The target was a DUF6883 domain-containing protein from Leptonema, possibly a single domain of it. Its site combined a helical face with neighbouring strand and loop residues.

Target sequence: MNSPAKLPYGDRARIDDSKITDYLLSLSHPVGSGKARFFLALGYDTESLKASLLSLAIAGEVVHHEVSPYGEKYVVDGTIVSPRSKEAYIRTVWIIDRGEKWPRLVTAHPQEAK

The starting binder was a 122-residue nanobody: QVQLQESGGGSVQPGGSLTLSCAASGYKLILFNSGWFRQAPGKENEGVAAIRGISKSTTYADSVKGRFTISRDNAKDTVYLRMNSLKPEDTAIYYCASVLVNQRFGSGTAYWGQGTQVTVSS

A model of the two together, with the target as the first chain:
Amino acid sequence: MNSPAKLPYGDRARIDDSKITDYLLSLSHPVGSGKARFFLALGYDTESLKASLLSLAIAGEVVHHEVSPYGEKYVVDGTIVSPRSKEAYIRTVWIIDRGEKWPRLVTAHPQEAK
Amino acid sequence: QVQLQESGGGSVQPGGSLTLSCAASGYKLILFNSGWFRQAPGKENEGVAAIRGISKSTTYADSVKGRFTISRDNAKDTVYLRMNSLKPEDTAIYYCASVLVNQRFGSGTAYWGQGTQVTVSS
Repeated sequence: MNSPAKLPYGDRARIDDSKITDYLLSLSHPVGSGKARFFLALGYDTESLKASLLSLAIAGEVVHHEVSPYGEKYVVDGTIVSPRSKEAYIRTVWIIDRGEKWPRLVTAHPQEAK
Repeated sequence: QVQLQESGGGSVQPGGSLTLSCAASGYKLILFNSGWFRQAPGKENEGVAAIRGISKSTTYADSVKGRFTISRDNAKDTVYLRMNSLKPEDTAIYYCASVLVNQRFGSGTAYWGQGTQVTVSS
């Protein structure tokens, strides 16, 4: 099955604030603390990280698409420009839950560009 | 989808000041880098000032450095251009423009306002 080039309904993508505050920028999160160290070192706060990730939802490239009984998962890659003006290549994972139309963020982390 | 509306243009004498405003709707301005561009009669569109949405760093054309200041109010989704010490050569239609924060002007999709006239004449 051919993957779309862009995240479907990326301009309607959602990020729960708790995904940012309790996971991606949380130094105490058992899984996400490495991601938190990365994004905090780039100078991100909640609002700026949300803006960068929502901009990827609109303009980033779908590099993987998976259909399951629970919905559709999309891996979206692209470059962000951080608050400290550093470029980073970021992998994001989005899901459109079964019965829903709008993607929601699952995770984000640095990725090496090829 | 993103709509940009300029205001604040008008006529002033040389040495005068004007402040242009650009109100954004449809998206939160924090998702965009913002810029002001101008086009004088018979000339190509030129960049005047830009501000990056995330880093907030600013850039200016050499011809306006020290006289013009770009700023943003993200709570009001508004970009400003404060223009001091205006000269006849600043006469132009001024346009507000935006691109997503992970894009640069000239690549990706740019959104443009309709323009506002600034006239500086003695």

All structures and changes in binding were computed, not measured. Numbering runs sequentially along each chain, without an antibody scheme.

At the outset, the binder's CDR1 set Tyr27 against target Asp11, Ile30 against Glu47, and Leu31 against Ala51 and Leu54. In CDR2, Ile54 lay on target Ser48 and Pro83. In CDR3, Leu100 met target Ser55 and Ile58, Asn102 touched Ile80, and Arg104 formed a salt bridge with Glu87. Each trial mutated the template, meaning the best binder so far, and was compared with it.

For the binder carrying Asn102 to Gly, the predicted association was strongly disfavored. The side chain that had rested on target Ile80 was gone, and no reliable bound pose emerged. Glycine may also have made CDR3 too flexible.

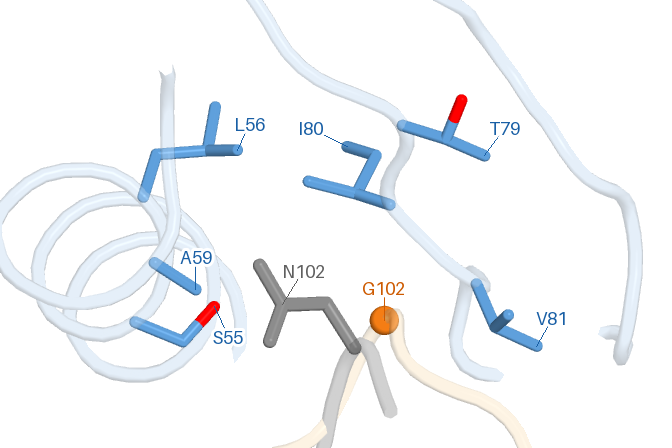
Asn102 to Gly near target Ser55, Ile80 and Val81, with the old side chain gray, the new orange and the target's residues blue. The close-ups each come from a single predicted structure, whose polar contacts are dashed; the description keeps to bonds found in a majority of the models.

Arg52 to Asn, in CDR2, was computed to give tighter binding and entered the template. The arginine had only grazed target Val81, and the asparagine made no lasting contact, so the contacts did not explain the gain. Perhaps a long, charged side chain without a partner had been a burden there.

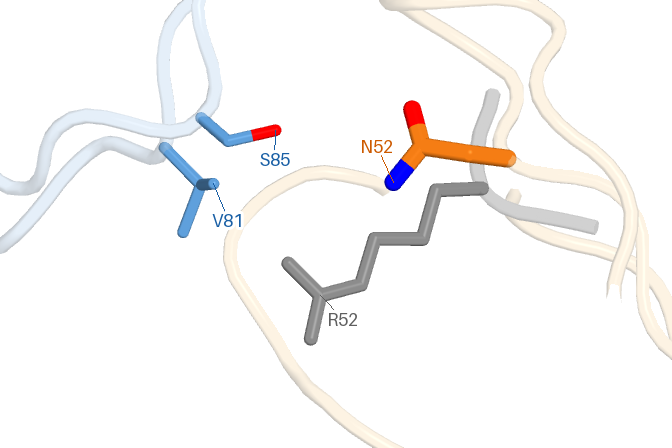
Arg52 to Asn, with target Val81 and Ser85.

Following Leu31 to Val, the modelled complex showed improved binding, and the mutation was kept. Valine still touched target Leu54 but exchanged Ala51 for Ile58. Binder Ile30 picked up Ala51, while binder Lys56 gained a salt bridge and framework Asn74 a hydrogen bond, both to target Glu47. The shorter side chain may have let the nanobody settle better on the helix, although Tyr27 lost a hydrogen bond to target Asp11 and Leu100 left target Ser55.

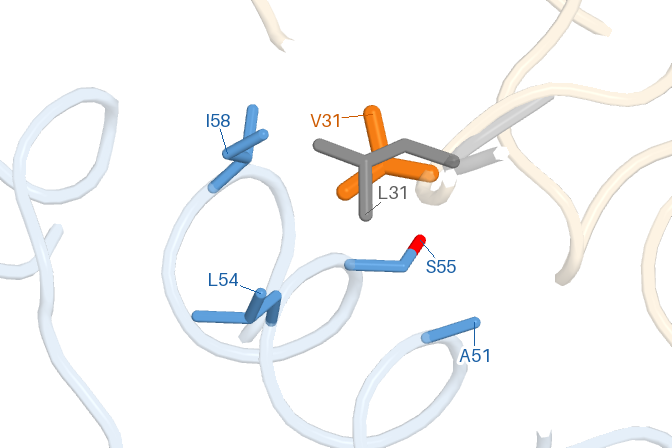
Leu31 to Val, with target Ala51, Leu54, Ser55 and Ile58.

As a result of Tyr27 to Val, Ile30 to Leu and Val101 to Ala, predicted affinity decreased. Leu30 preserved the isoleucine's contacts and position 101 remained marginal, but Val27 reached neither target Asp11 nor Ile58, both of which the tyrosine had covered. Losing the ring was a plausible cause, though it was not tested alone.

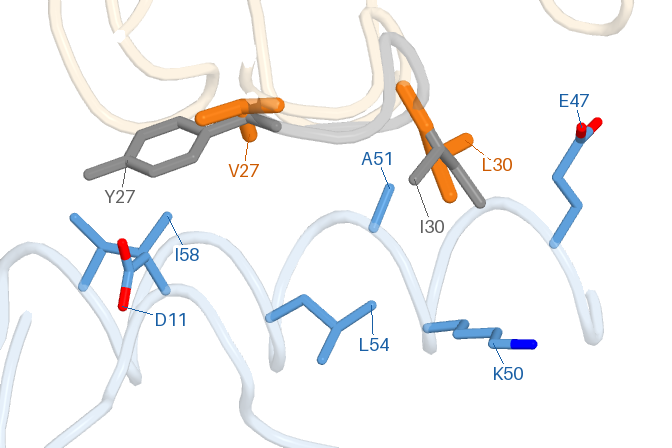
Ile30 to Leu and Tyr27 to Val, with target Asp11, Glu47, Ala51 and Ile58.

When it came to Val101 to Trp, predicted binding got far worse. The valine had brushed target Ala51, Ser52, Ser55 and Val81, whereas the tryptophan variant could not be placed with confidence. Those light contacts probably did not mean there was room for an indole ring.

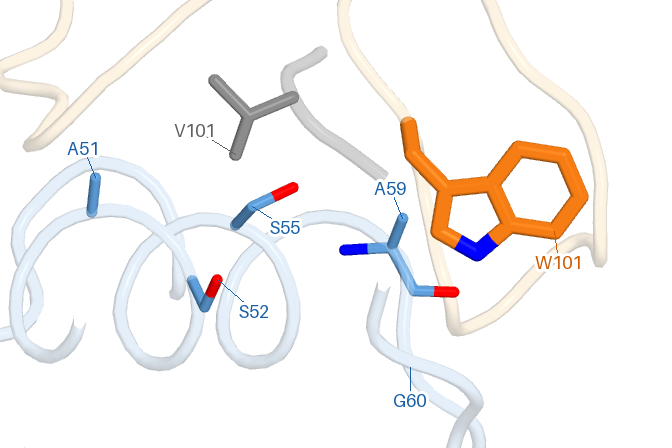
Val101 to Trp laid onto the template's pose, with target Ala51, Ser52 and Ser55.

For the binder carrying Tyr27 to Leu, Ser55 to Met and Asn102 to Met, the modelled association was disfavored. Leu27 kept the tyrosine's partners, and Met55 reached target Ser85 as well as Pro83. Met102 gave up Ile80 and a hydrogen bond to target Ser55, lying instead across Ser55, Leu56 and Ala59. Trading a polar bond for nonpolar packing may have contributed.

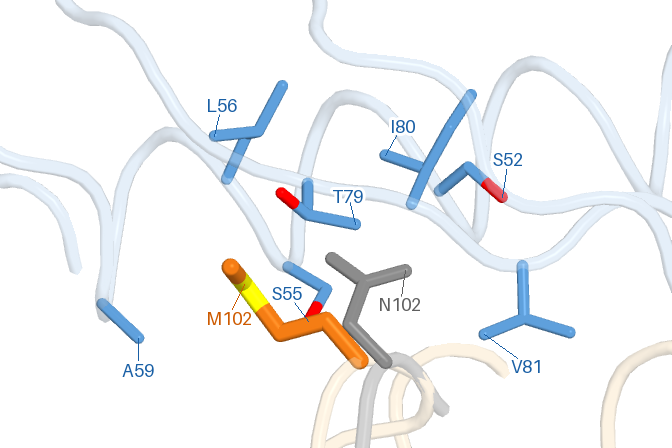
Asn102 to Met, with target Ser55, Leu56, Ala59 and Ile80.

Tyr27 to Val, Ile54 to Thr and Leu100 to Met were together computed to give weaker binding. Val27 lost target Ile58, and Thr54 held only Pro83, where isoleucine had also met Ser48, Ala51 and Ser82. Met100 added target Ser55, but binder Asn102 lost its contacts. The cost could have been spread over all three loops.

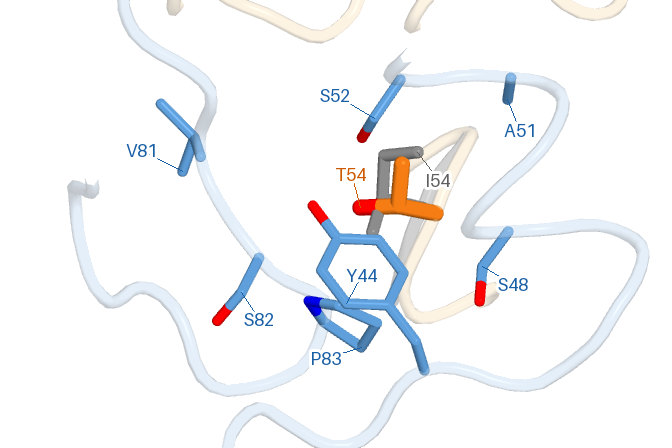
Ile54 to Thr, with target Ser48, Ala51, Ser82 and Pro83.

Following Ser57 to Thr, the complex showed essentially unchanged predicted binding, and the template stood. Neither side chain engaged the target steadily from this CDR2 position. Some contacts lapsed elsewhere, including the salt bridge from binder Lys56 to target Glu47, without evident cost.

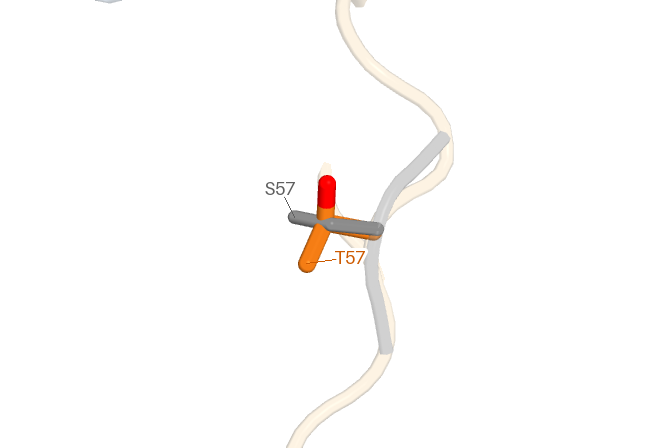
Ser57 to Thr, with no target residue near enough to draw.

As a result of Ile54 to Val, Leu100 to Phe and Gln103 to Arg, expected affinity fell sharply. In the template, Ile54 had spanned target Ser48, Ala51, Ser82 and Pro83, Leu100 had leaned on Ile58, and Gln103 had lacked a steady partner. A rigid ring may have crowded the helix, but with no trustworthy pose the cause stayed open.

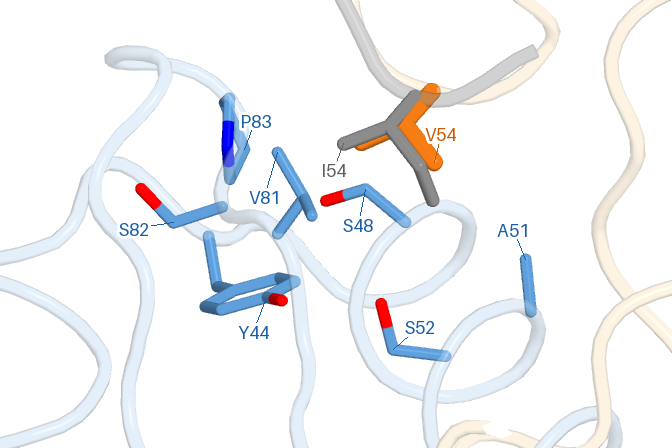
Ile54 to Val laid onto the template's pose, with target Ser48, Ala51 and Pro83.

With Leu100 to Asn, Val101 to Leu and Asn102 to His, modelled binding got far worse. Yet CDR3 gained contacts: Asn100 and the Leu101 backbone hydrogen-bonded to target Ser55, and His102 to the backbones of target Ser52 and Val81. Meanwhile position 100 left target Ile58, and binder Ile30 left Glu47 and Ala51. Polar groups must shed water to pair, so the new bonds may not have repaid the lost packing.

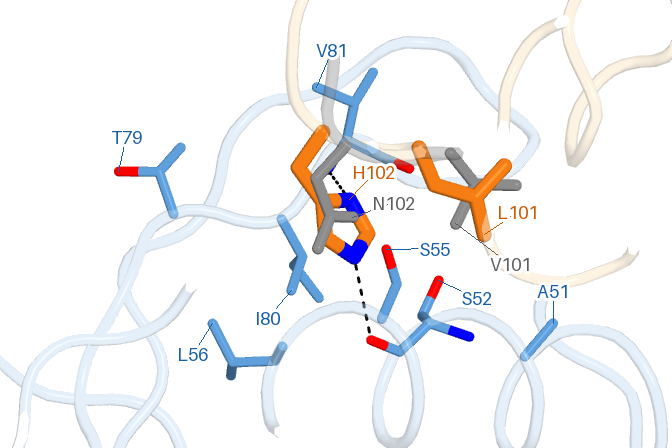
Asn102 to His and Val101 to Leu, with target Ser52, Ser55, Ile80 and Val81.

For the binder carrying Ser55 to Ile, the predicted association was on par with the template, which was retained. Isoleucine kept target Pro83 and added Ser85, but binder Ile30 and Asn74 parted from target Glu47, and Val31 from Ile58. The gains and losses may have cancelled.

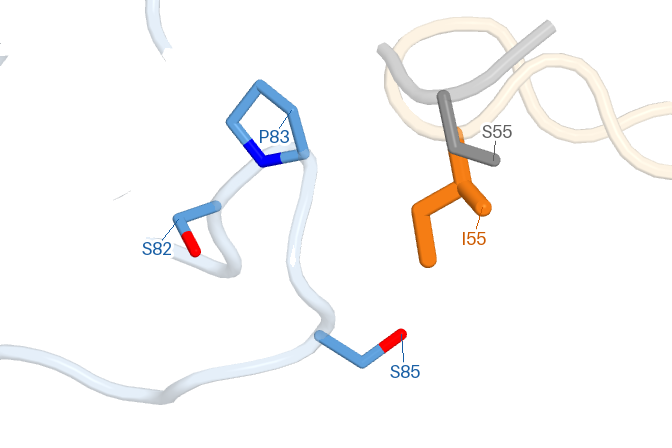
Binder Ser55 to Ile, with target Ser82, Pro83 and Ser85.

Ile54 to Val, Leu100 to Pro and Gly106 to Thr were computed to give much weaker binding. No dependable pose remained to show what became of the contacts with target Pro83 and Ile58. Gly106 had made no steady contact, but replacing a glycine and introducing a proline both restrict the backbone, which might have distorted CDR3.

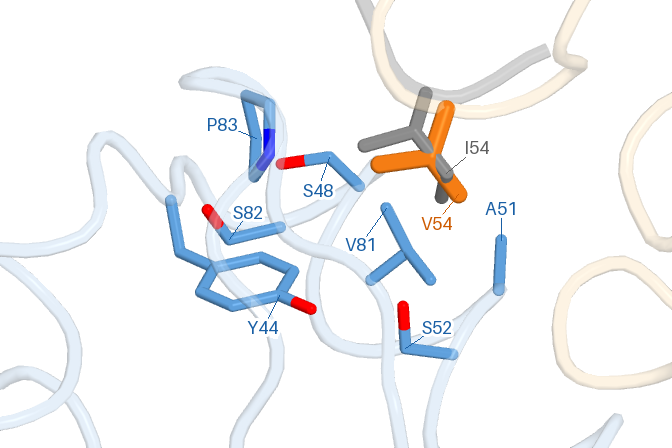
Ile54 to Val, with target Ser48, Ala51, Ser82 and Pro83.

Following Ile54 to Lys, Val101 to Lys and Asn102 to Thr, the complex showed severely impaired predicted binding. Again there was no convincing pose. Both lysines replaced side chains facing uncharged target residues such as Ala51, where burying a charge would presumably be costly, though the threonine could also have mattered.

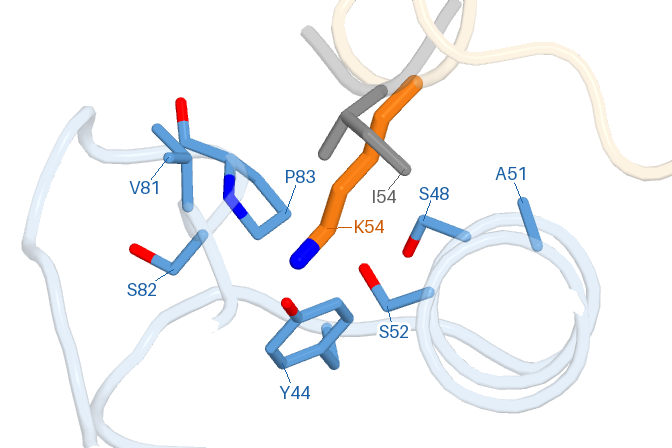
Ile54 to Lys laid onto the template's pose, with target Ser48, Ala51 and Pro83.

As a result of Ile54 to Leu, Lys56 to Arg and Leu100 to Pro, computed affinity decreased. Leu54 retained only target Ser48 and Pro83, Arg56 did not keep the lysine's salt bridge to Glu47, and Pro100 touched target Ser55 instead of Ile58. Binder Val31 also lost Ile58, and Ile30 and Asn74 lost Glu47, suggesting a looser hold at both ends of the helix.

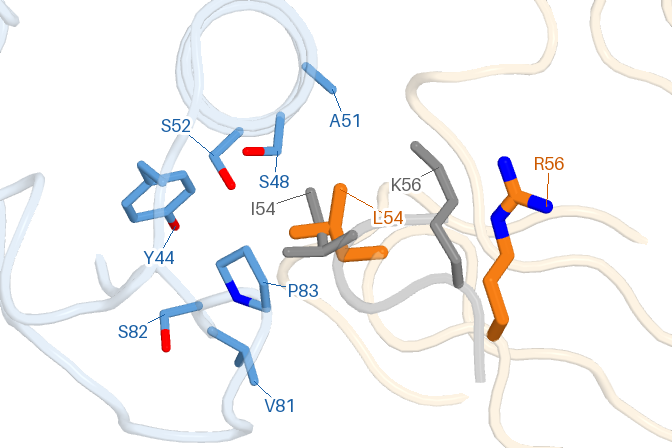
Ile54 to Leu and Lys56 to Arg, with target Tyr44, Ser48 and Pro83.

When it came to Phe32 to Leu, Ile54 to Val and Lys56 to Arg, predicted binding got better, and all three entered the template. Arg56 formed salt bridges with both target Asp45 and Glu47, where lysine had reached only Glu47. Val54 kept just target Pro83, position 32 had no steady contact before or after, and binder Asn102 let go of target Ser55 and Ile80. Arginine's broad guanidinium suits a pair of carboxylates and may explain the gain, but it had made no such bridges in the preceding trial, so its companions probably mattered.

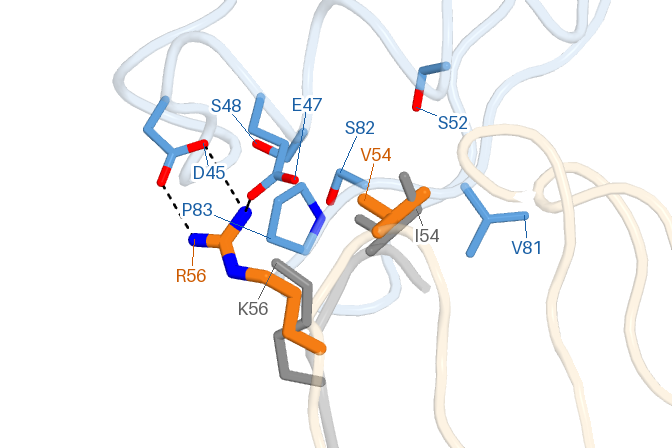
Ile54 to Val and Lys56 to Arg, with target Asp45, Glu47 and Pro83.

For the binder carrying Val31 to Ser, Gly53 to Glu and Leu100 to Gly, the modelled association was strongly disfavored. Val31 had covered target Leu54, Ser55 and Ile58, Leu100 had shared Ile58, and Gly53 had skimmed Ala51. No credible pose was found, plausibly because the mutations stripped nonpolar cover from the helix while bringing an acid close to it.

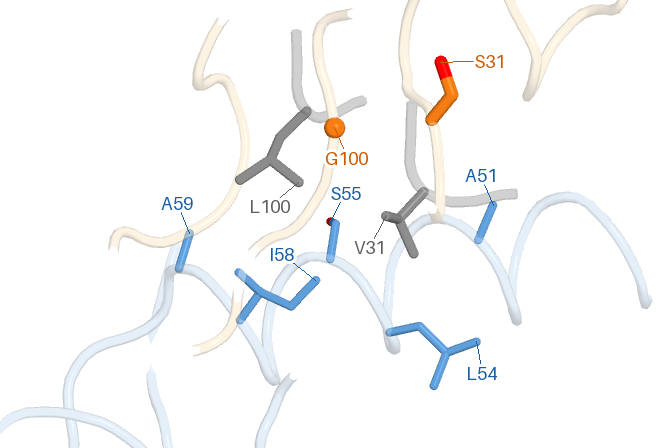
Val31 to Ser and Leu100 to Gly laid onto the template's pose, with target Leu54, Ser55 and Ile58.

The best design overall carried Leu31 to Val, Phe32 to Leu, Arg52 to Asn, Ile54 to Val and Lys56 to Arg. It was predicted to bind far better than the starting nanobody, through a confidently modelled interface.

Final sequence: QVQLQESGGGSVQPGGSLTLSCAASGYKLIVLNSGWFRQAPGKENEGVAAINGVSRSTTYADSVKGRFTISRDNAKDTVYLRMNSLKPEDTAIYYCASVLVNQRFGSGTAYWGQGTQVTVSS

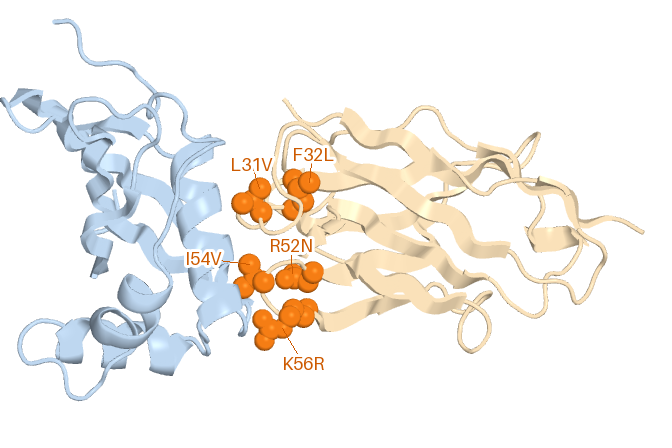
The final complex, with the target pale blue, the binder pale orange and side chains that differ from the start as orange spheres.

Taken together, the predictions favored nonpolar cover along the target's helix: binder Ile30 on Lys50 and Ala51, a compact Val31 on Leu54, Ser55 and Ile58, and Tyr27 and Leu100 converging on Ile58, with the tyrosine also reaching Asp11. Every variant that replaced Tyr27 or Leu100 fared worse, though neither was mutated alone. Binder Val54 and Ser55 sufficed against target Pro83. Around this packing, the favored design paired the target's acids with basic or polar side chains: Arg56 with Asp45 and Glu47, Asn74 with Glu47, and Arg104 with Glu87.

The predictions also preferred asparagine to arginine at binder position 52. They argued against tryptophan at 101 and glycine at 102 and, less directly, against proline or glycine at 100 and new charges facing the uncharged middle of the site. Extra contacts were not enough in themselves, least of all when they came at the expense of packing on the helix.